Reshaping an antibody interface on a halobacterial output domain

A surface that mixes greasy side chains with carboxylates poses a double problem: a binder must cover the nonpolar part while leaving the nearby charges with water or a polar partner. The site studied here, on a halobacterial output domain-containing protein from Halobacteria, was such a surface, built from short helices and loops. The structures were modelled, and each effect described was calculated from those models, with nothing measured in a laboratory.

Target sequence: MPESPHDRSNAGPQAYRTDGYSMISTRVVLVIADETGTEIDALPTLYETINPEALDQLVESATDRAVSVTFEYYNHRITVTGDGEIDVRPV

Starting antibody Fv: VH: EVQLVQSGAEVKKPGESLKISCKGSGYNLKKYWIGWVRQMPGKGLEWMGIISPDDSDTRYSPSFQGQVTISADKSISTAYLQWSSLKASDTAMYYCARTDKVKKLTDFWGQGTLVTVSS VL: DIVMTQSPDSLAVSLGERATINCKSSQSLYQSKLGLHVLAWYQQKPGQPPKLLIYWASTLNSGVPDRFSGSGSGTDFTLTISSLQAEDVAVYYCQQLRSLPLTFGQGTKVEIK

Co-folded model of the target and the binder:
Amino acid sequence: MPESPHDRSNAGPQAYRTDGYSMISTRVVLVIADETGTEIDALPTLYETINPEALDQLVESATDRAVSVTFEYYNHRITVTGDGEIDVRPV
Amino acid sequence: EVQLVQSGAEVKKPGESLKISCKGSGYNLKKYWIGWVRQMPGKGLEWMGIISPDDSDTRYSPSFQGQVTISADKSISTAYLQWSSLKASDTAMYYCARTDKVKKLTDFWGQGTLVTVSS
Amino acid sequence: DIVMTQSPDSLAVSLGERATINCKSSQSLYQSKLGLHVLAWYQQKPGQPPKLLIYWASTLNSGVPDRFSGSGSGTDFTLTISSLQAEDVAVYYCQQLRSLPLTFGQGTKVEIK
């Protein structure tokens, strides 16, 4: 599922909230739901692998894009970078 | 370009059957439900039910269960709303709309089909 | 079923002034898997189908003017038009998409005072 490119290109927390941009943890769940065809209610909580609030705060605080977080969720390896890019690979 | 094109206006008598259509194009049918919404003259929106055209999984509002039939033909990307015996109280505008199965948002609506049922 | 109740039923606002519409659900609309509330706002002008303005309670749909905004959480939600324009005269509906049936509020008619 493609993310809205216009939303994630904006700098600052306010910009990502006003352009249809959602928190990175929300986008991870949406990407996996789309990739697997799984209804949201049937997915495990992200908490089972990583604290979603901590992930959101880490990505929001990353101003130079040096931050990268990798974790597993629903049989996929997820890599999130500080610029808000999400890479998803099957395990 | 996403489109939902509904069949034309209908004028019917009580007791007649009717099947109206909603043809979708320009998007991946598998990712969306097609829902039907009734709007009686001067009234608000009432959700009637949805269908997944890909596998025909159909869910009705309790208020409409047994009152209408929702169906689909995925080979022509078309959903249907059907009455076996119309009542005067079925006079309304009927909209179809697509709902993203994952994002749970309804972003496109058909133009509406006006159904008039009178003696 | 989740009952959606809008207030007021009708609203008259001077051109350029703020319009506020409230929507209350009988149950929480929070989706913990997504961390958001599954509520949408629509605008409907006479003779037209509804148009999506806001989804997920506060996310502005593409192409919608930024004078429209949504807020709220749990069971209480608000649509705000920061500076009412003539083309904003319409009926506005909230809808919950948290659980079936996907119920609408009864609508709020907005007019220019």

Residues are numbered sequentially along each chain, and antibody residues are marked heavy or light. In the starting model, light Leu34 lay against target Thr26, Val29, Leu30 and Ile40, with a backbone hydrogen bond to Thr26. Heavy Val102 covered target Leu30 and Ala33, while light Gln31 and light Lys33 met the stretch from target Ile40 to Thr45. Heavy Lys31 formed a salt bridge with target Asp34, and light Arg98 with target Asp41. Each round was compared with the parent sequence, meaning the best design up to that point.

In round 1, heavy Trp33→Arg was predicted to be neutral. This CDR-H1 tryptophan had no steady hold on the target. The arginine formed a salt bridge with target Glu39, as did heavy Lys104 in the shifted pose. Exposed ion pairs compete with water, which may explain why they brought no gain, and the parent sequence was retained.

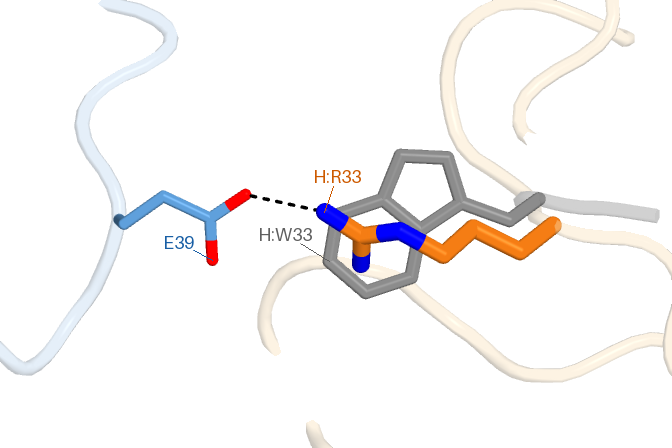
Heavy Trp33→Arg beside target Glu39, with the old side chain gray, the new one orange and target residues blue, as in all the close-ups. Here and below, any dashes link polar atoms that lie close in one sampled model; the description keeps to bonds found in a majority of the models.

Round 2 combined light Leu36→Ile/Tyr55→Pro/Trp56→Lys, and computed binding fell sharply. In the parent, light Trp56 of CDR-L2 rested on target Leu30, while the other two only grazed target Thr26 and Gly20. The variant could not be placed with confidence. Losing an aromatic cover or putting proline into the framework could each be costly, but the effects could not be separated.

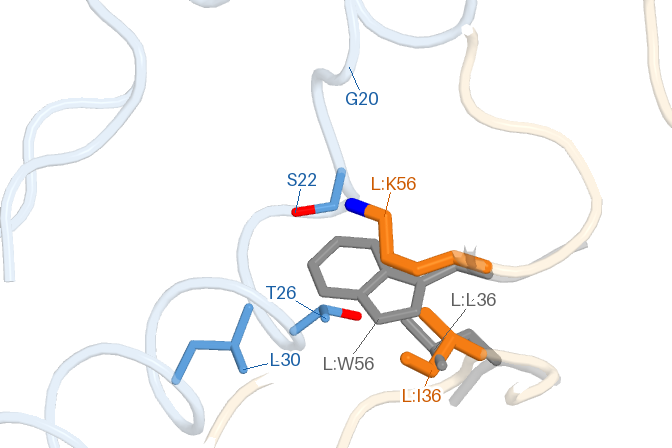
Light Trp56→Lys and Leu36→Ile laid onto the earlier pose, with target Gly20, Ser22, Thr26 and Leu30.

Round 3, heavy Lys103→Pro with light Lys33→Tyr/Tyr55→Arg, was predicted to be strongly deleterious. Light Lys33 of CDR-L1 had run along target Ile40, Leu43, Pro44 and Thr45, hydrogen bonding to the backbone of Asp41 and Leu43. The other two positions made only glancing contact. No reliable pose emerged, and although the light lysine had the most to lose, blame could not be assigned.

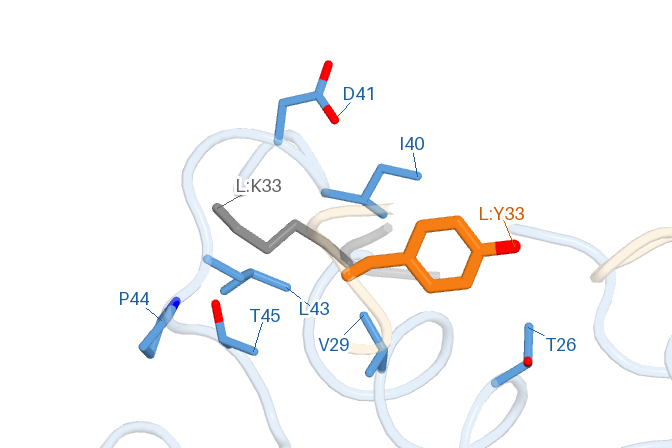
Light Lys33→Tyr with target Thr26, Val29, Ile40, Asp41, Leu43, Pro44 and Thr45.

With light Gln31→Asn in round 4, computed binding went down steeply. The CDR-L1 glutamine had leaned on target Ile40 and hydrogen bonded to Asp41, whereas the variant had no dependable pose. Asparagine keeps the amide but is one methylene shorter, suggesting that reach mattered here.

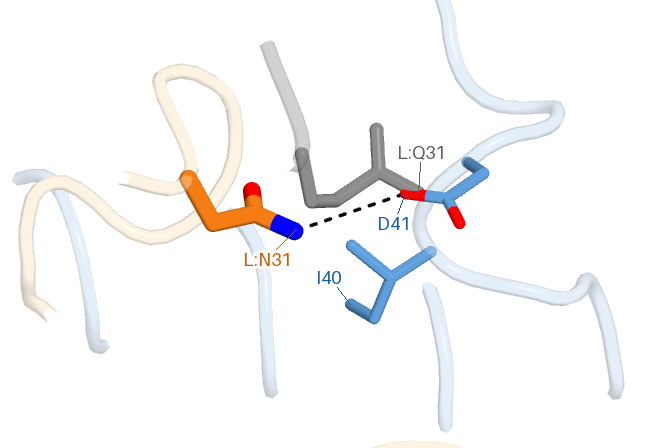
Light Gln31→Asn near target Ile40 and Asp41.

Round 5 tested light Leu36→Phe, which was predicted to be highly deleterious. This CDR-L1 leucine had merely brushed target Thr26, so its contacts did not explain why the model lost confidence in the complex. Perhaps the larger ring disturbed the loop carrying light Lys33 and Leu34.

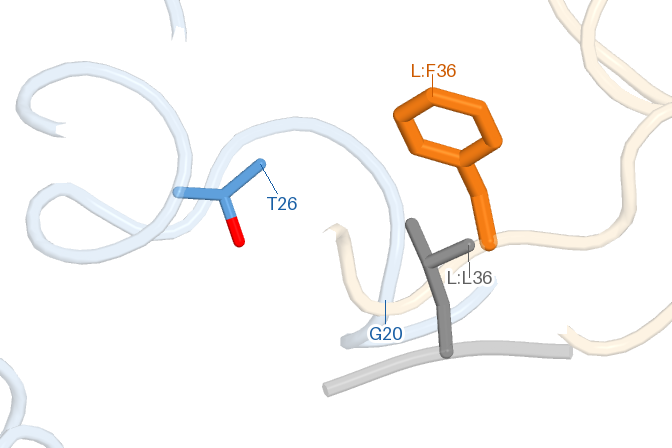
Light Leu36→Phe near target Gly20 and Thr26.

Light Lys33→Leu, in round 6, also brought a large drop in computed binding. Leucine can imitate the greasy stem of lysine, but lacks both its length and the ammonium group that can donate hydrogen bonds to backbone carbonyls. The binding mode became uncertain, implying that the pocket around target Asp41 and Leu43 needed more than nonpolar bulk.

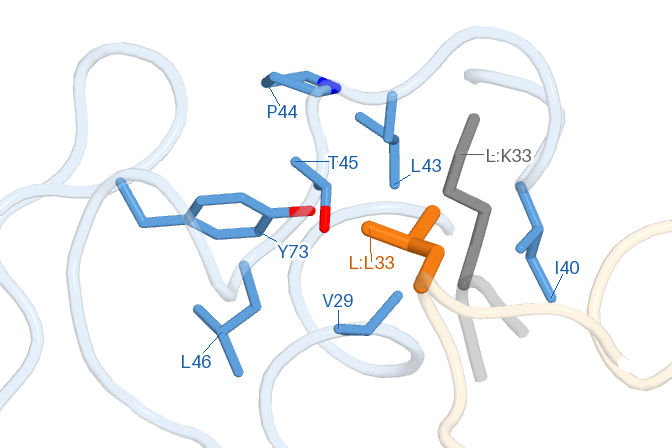
Light Lys33→Leu among target Val29, Ile40, Leu43, Pro44, Thr45, Leu46 and Tyr73.

In round 7, light Lys33→Glu/Ser58→Pro/Leu60→Asn was predicted to be severely deleterious. The two CDR-L2 residues had only skimmed the target, light Ser58 at Arg17 and light Leu60 at Thr18 and Gly20. No trustworthy complex was obtained. A carboxylate cannot replace lysine as a donor to carbonyls, a plausible cause that this combination did not isolate.

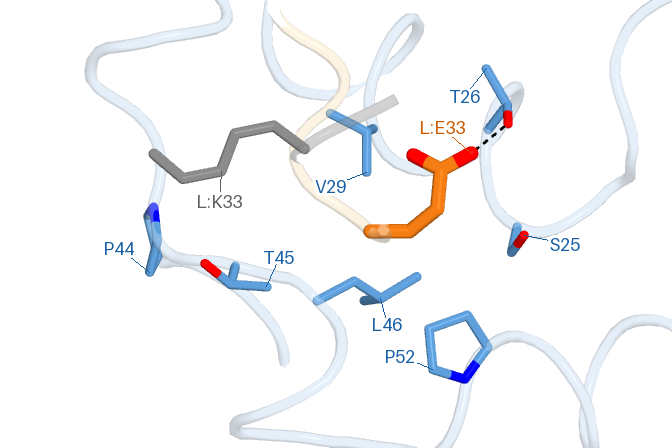
Light Lys33→Glu with target Ser25, Thr26, Val29, Pro44, Thr45, Leu46 and Pro52.

Round 8 made light Ser58→Thr, and computed binding stayed about level. The pose moved, and the serine's faint contact with target Arg17 gave way to no steady contact at all. This peripheral position apparently had room for a methyl group but no use for it, so the substitution was not kept.

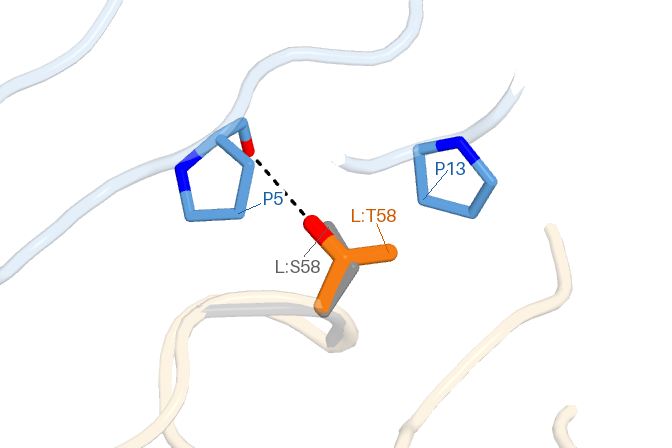
Light Ser58→Thr, with the old binder laid onto the new pose, and target Pro5 and Pro13.

For light Gln31→Asp in round 9, the predicted effect was strongly deleterious. The glutamine's contacts with target Ile40 and Asp41 were replaced by an unresolved pose. Aspartate shares asparagine's short reach and would also bring negative charge toward Asp41, though round 4 suggested that shortening alone was enough to do harm.

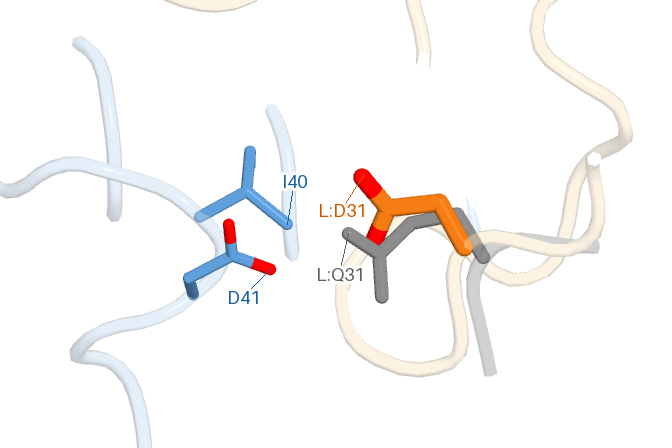
Light Gln31→Asp laid onto the earlier pose, beside target Ile40 and Asp41.

Round 10 introduced heavy Lys103→Thr, and computed binding went up sharply. The CDR-H3 lysine had hardly reached target Leu30, whereas threonine settled against target Tyr16. The pose shifted, and neighboring heavy Val102 gained packing on target Asp34 and Ile40. A compact side chain probably let the loop seat more closely than a long, charged one had. This variant became the parent sequence.

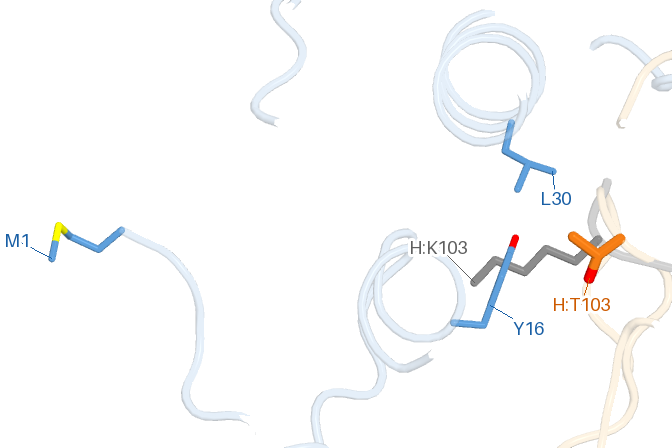
Heavy Lys103→Thr with target Met1, Tyr16 and Leu30.

In round 11, light Tyr55→Arg was predicted to be markedly deleterious. Both residues at this framework position only grazed target Asp19, with no salt bridge from the arginine. However, the pose changed and heavy Thr103 lost target Tyr16. The tyrosine may therefore have helped indirectly, by supporting the neighboring loops.

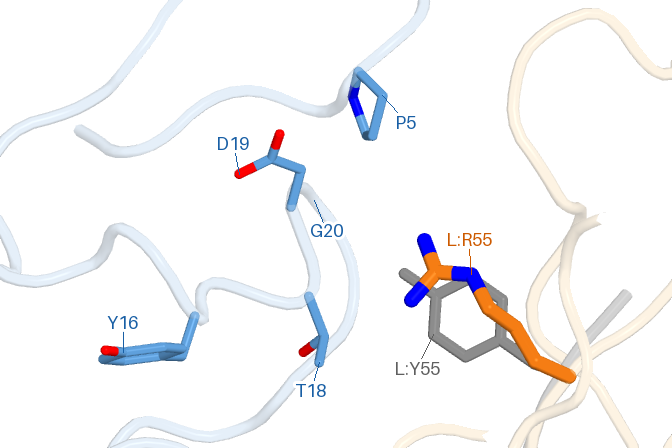
Light Tyr55→Arg with target Pro5, Tyr16, Thr18, Asp19 and Gly20.

Computed binding fell a long way in round 12, with light Lys33→Val/Trp56→His/Thr59→His. Valine kept only target Ile40 from the lysine's contacts. Light His56 gave up the tryptophan's packing on target Tyr16 and Leu30 for packing and a hydrogen bond at Tyr21, where light His59, Leu36 and Tyr55 also gathered. In this shifted pose, heavy Val102 lost target Asp34, heavy Thr103 lost Tyr16, and light Leu34 lost its packing on Thr26. The gains at Tyr21 apparently could not pay for those losses.

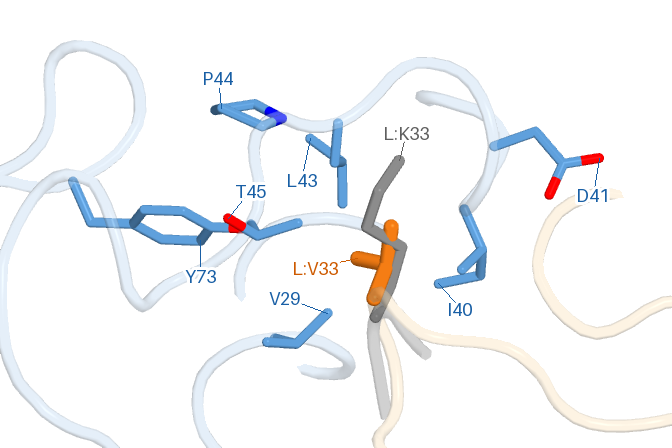
Light Lys33→Val among target Val29, Ile40, Asp41, Leu43, Pro44, Thr45 and Tyr73.

Round 13 joined heavy Lys31→Tyr to light Gln31→Val/Lys33→Trp and was predicted to be very deleterious. It removed the side chains behind the CDR-H1 salt bridge to target Asp34 and the CDR-L1 hydrogen bonds to Asp41 and Leu43. The model found no convincing arrangement. The light substitutions fitted the earlier pattern, but the separate cost of the heavy one remained unknown.

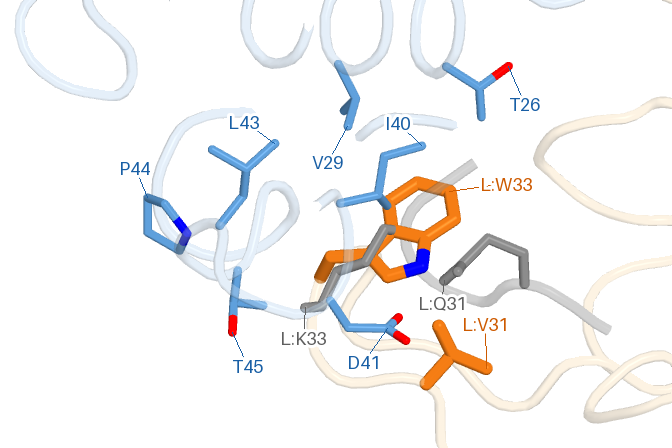
Light Lys33→Trp and Gln31→Val with target Thr26, Val29, Ile40, Asp41, Leu43, Pro44 and Thr45.

With heavy Gly26→Trp and light Thr59→Leu/Ser62→Thr in round 14, computed binding went down. Heavy position 26 made no steady contact in either form. In CDR-L2, light Leu59 packed on target Tyr21, which threonine had only brushed, and light Thr62 traded the serine's hydrogen bond to the target Arg8 backbone for packing on Arg8 and Ser9. The pose moved and heavy Val102 lost target Asp34. Either loss might have outweighed the added packing.

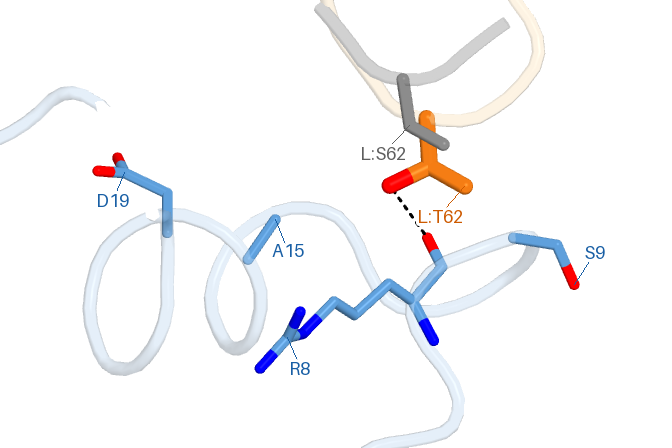
Light Ser62→Thr with target Arg8, Ser9, Ala15 and Asp19.

Round 15, heavy Trp33→Phe with light Thr59→Val/Asn61→Gln, was predicted to be beneficial. Heavy position 33 and light position 61 had no steady target contact before or after. Valine, shaped like threonine but with a methyl for the hydroxyl, packed on target Tyr21, and light Leu36 and Trp56 joined it there. Unlike in rounds 12 and 14, this came without displacing the pose. That offered a plausible explanation, although no substitution could be credited alone. All three entered the parent sequence.

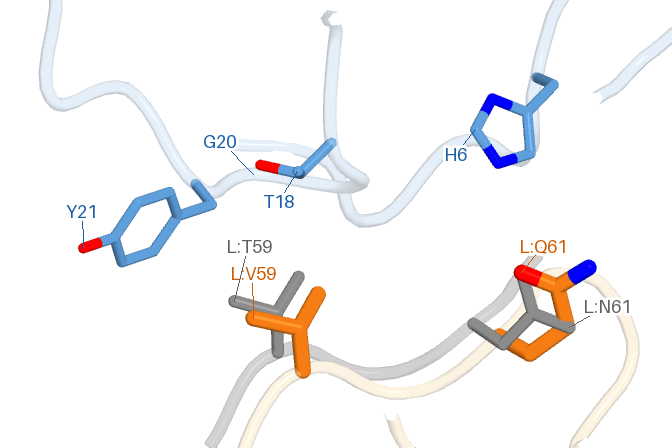
Light Thr59→Val and Asn61→Gln with target His6, Thr18, Gly20 and Tyr21.

In round 16, heavy Arg98→Ser/Thr103→Lys with light Leu34→His sent computed binding far down. Heavy Arg98 of CDR-H3 had hydrogen bonded to the target Ala11 backbone, heavy Thr103 had rested on Tyr16, and light Leu34 had covered the nonpolar patch. The variant's placement was unreliable. Undoing round 10 probably contributed, and a polar imidazole seemed ill suited to that patch.

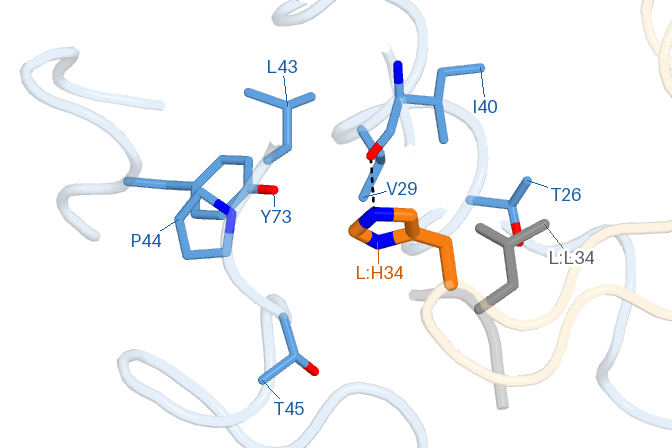
Light Leu34→His among target Thr26, Val29, Ile40, Leu43, Pro44, Thr45 and Tyr73.

Heavy Leu105→Ile, in round 17, was predicted to be neutral. Although the pose shifted, neither isomer at this CDR-H3 position made steady contact with the target, and the parent sequence stood.

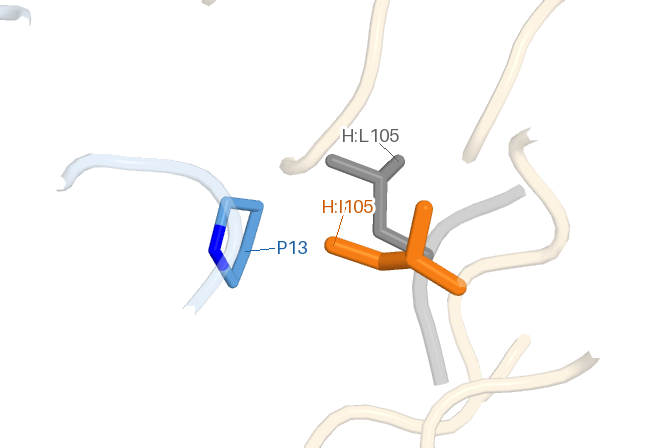
Heavy Leu105→Ile with target Pro13.

The best design overall came from round 15 and carried heavy Trp33→Phe/Lys103→Thr and light Thr59→Val/Asn61→Gln. Its interface was modelled with confidence, and its predicted binding was far better than that of the starting antibody.

Final antibody Fv: VH: EVQLVQSGAEVKKPGESLKISCKGSGYNLKKYFIGWVRQMPGKGLEWMGIISPDDSDTRYSPSFQGQVTISADKSISTAYLQWSSLKASDTAMYYCARTDKVTKLTDFWGQGTLVTVSS VL: DIVMTQSPDSLAVSLGERATINCKSSQSLYQSKLGLHVLAWYQQKPGQPPKLLIYWASVLQSGVPDRFSGSGSGTDFTLTISSLQAEDVAVYYCQQLRSLPLTFGQGTKVEIK

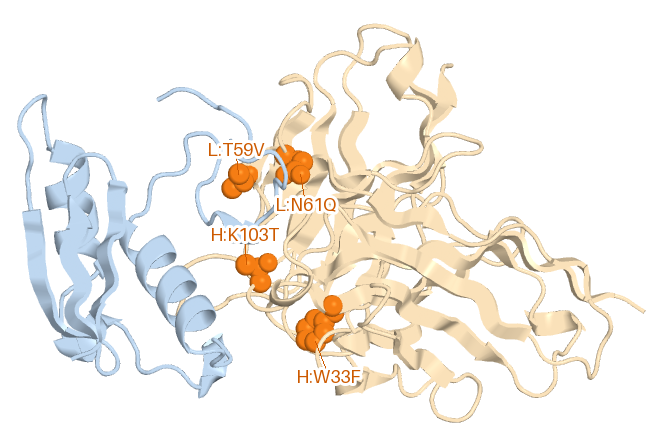
The whole final complex, with the target pale blue, the antibody pale orange and side chains that differ from the start as orange spheres.

The predictions favored keeping CDR-L1 intact: a long donor-tipped lysine at light 33 for the backbone of target Asp41 and Leu43, a full-length glutamine at light 31 for Ile40 and Asp41, and leucine at light 36. Nonpolar cover came from light Leu34 over target Thr26, Val29, Leu30 and Ile40, from heavy Val102 over Ala33, Asp34 and Ile40, and from light Trp56 over Tyr21 and Leu30. The clearest gain came from a compact threonine at heavy 103 against target Tyr16, with less certain support for valine at light 59 against Tyr21. In the final model, heavy Lys31, heavy Lys104 and light Arg98 paired with target Asp34, Glu39 and Asp41, respectively, though adding an arginine for Glu39 had not helped. The models argued against shortening light Gln31, replacing light Lys33, putting phenylalanine at light 36 or arginine at light 55, and gaining peripheral contacts at the expense of the central ones.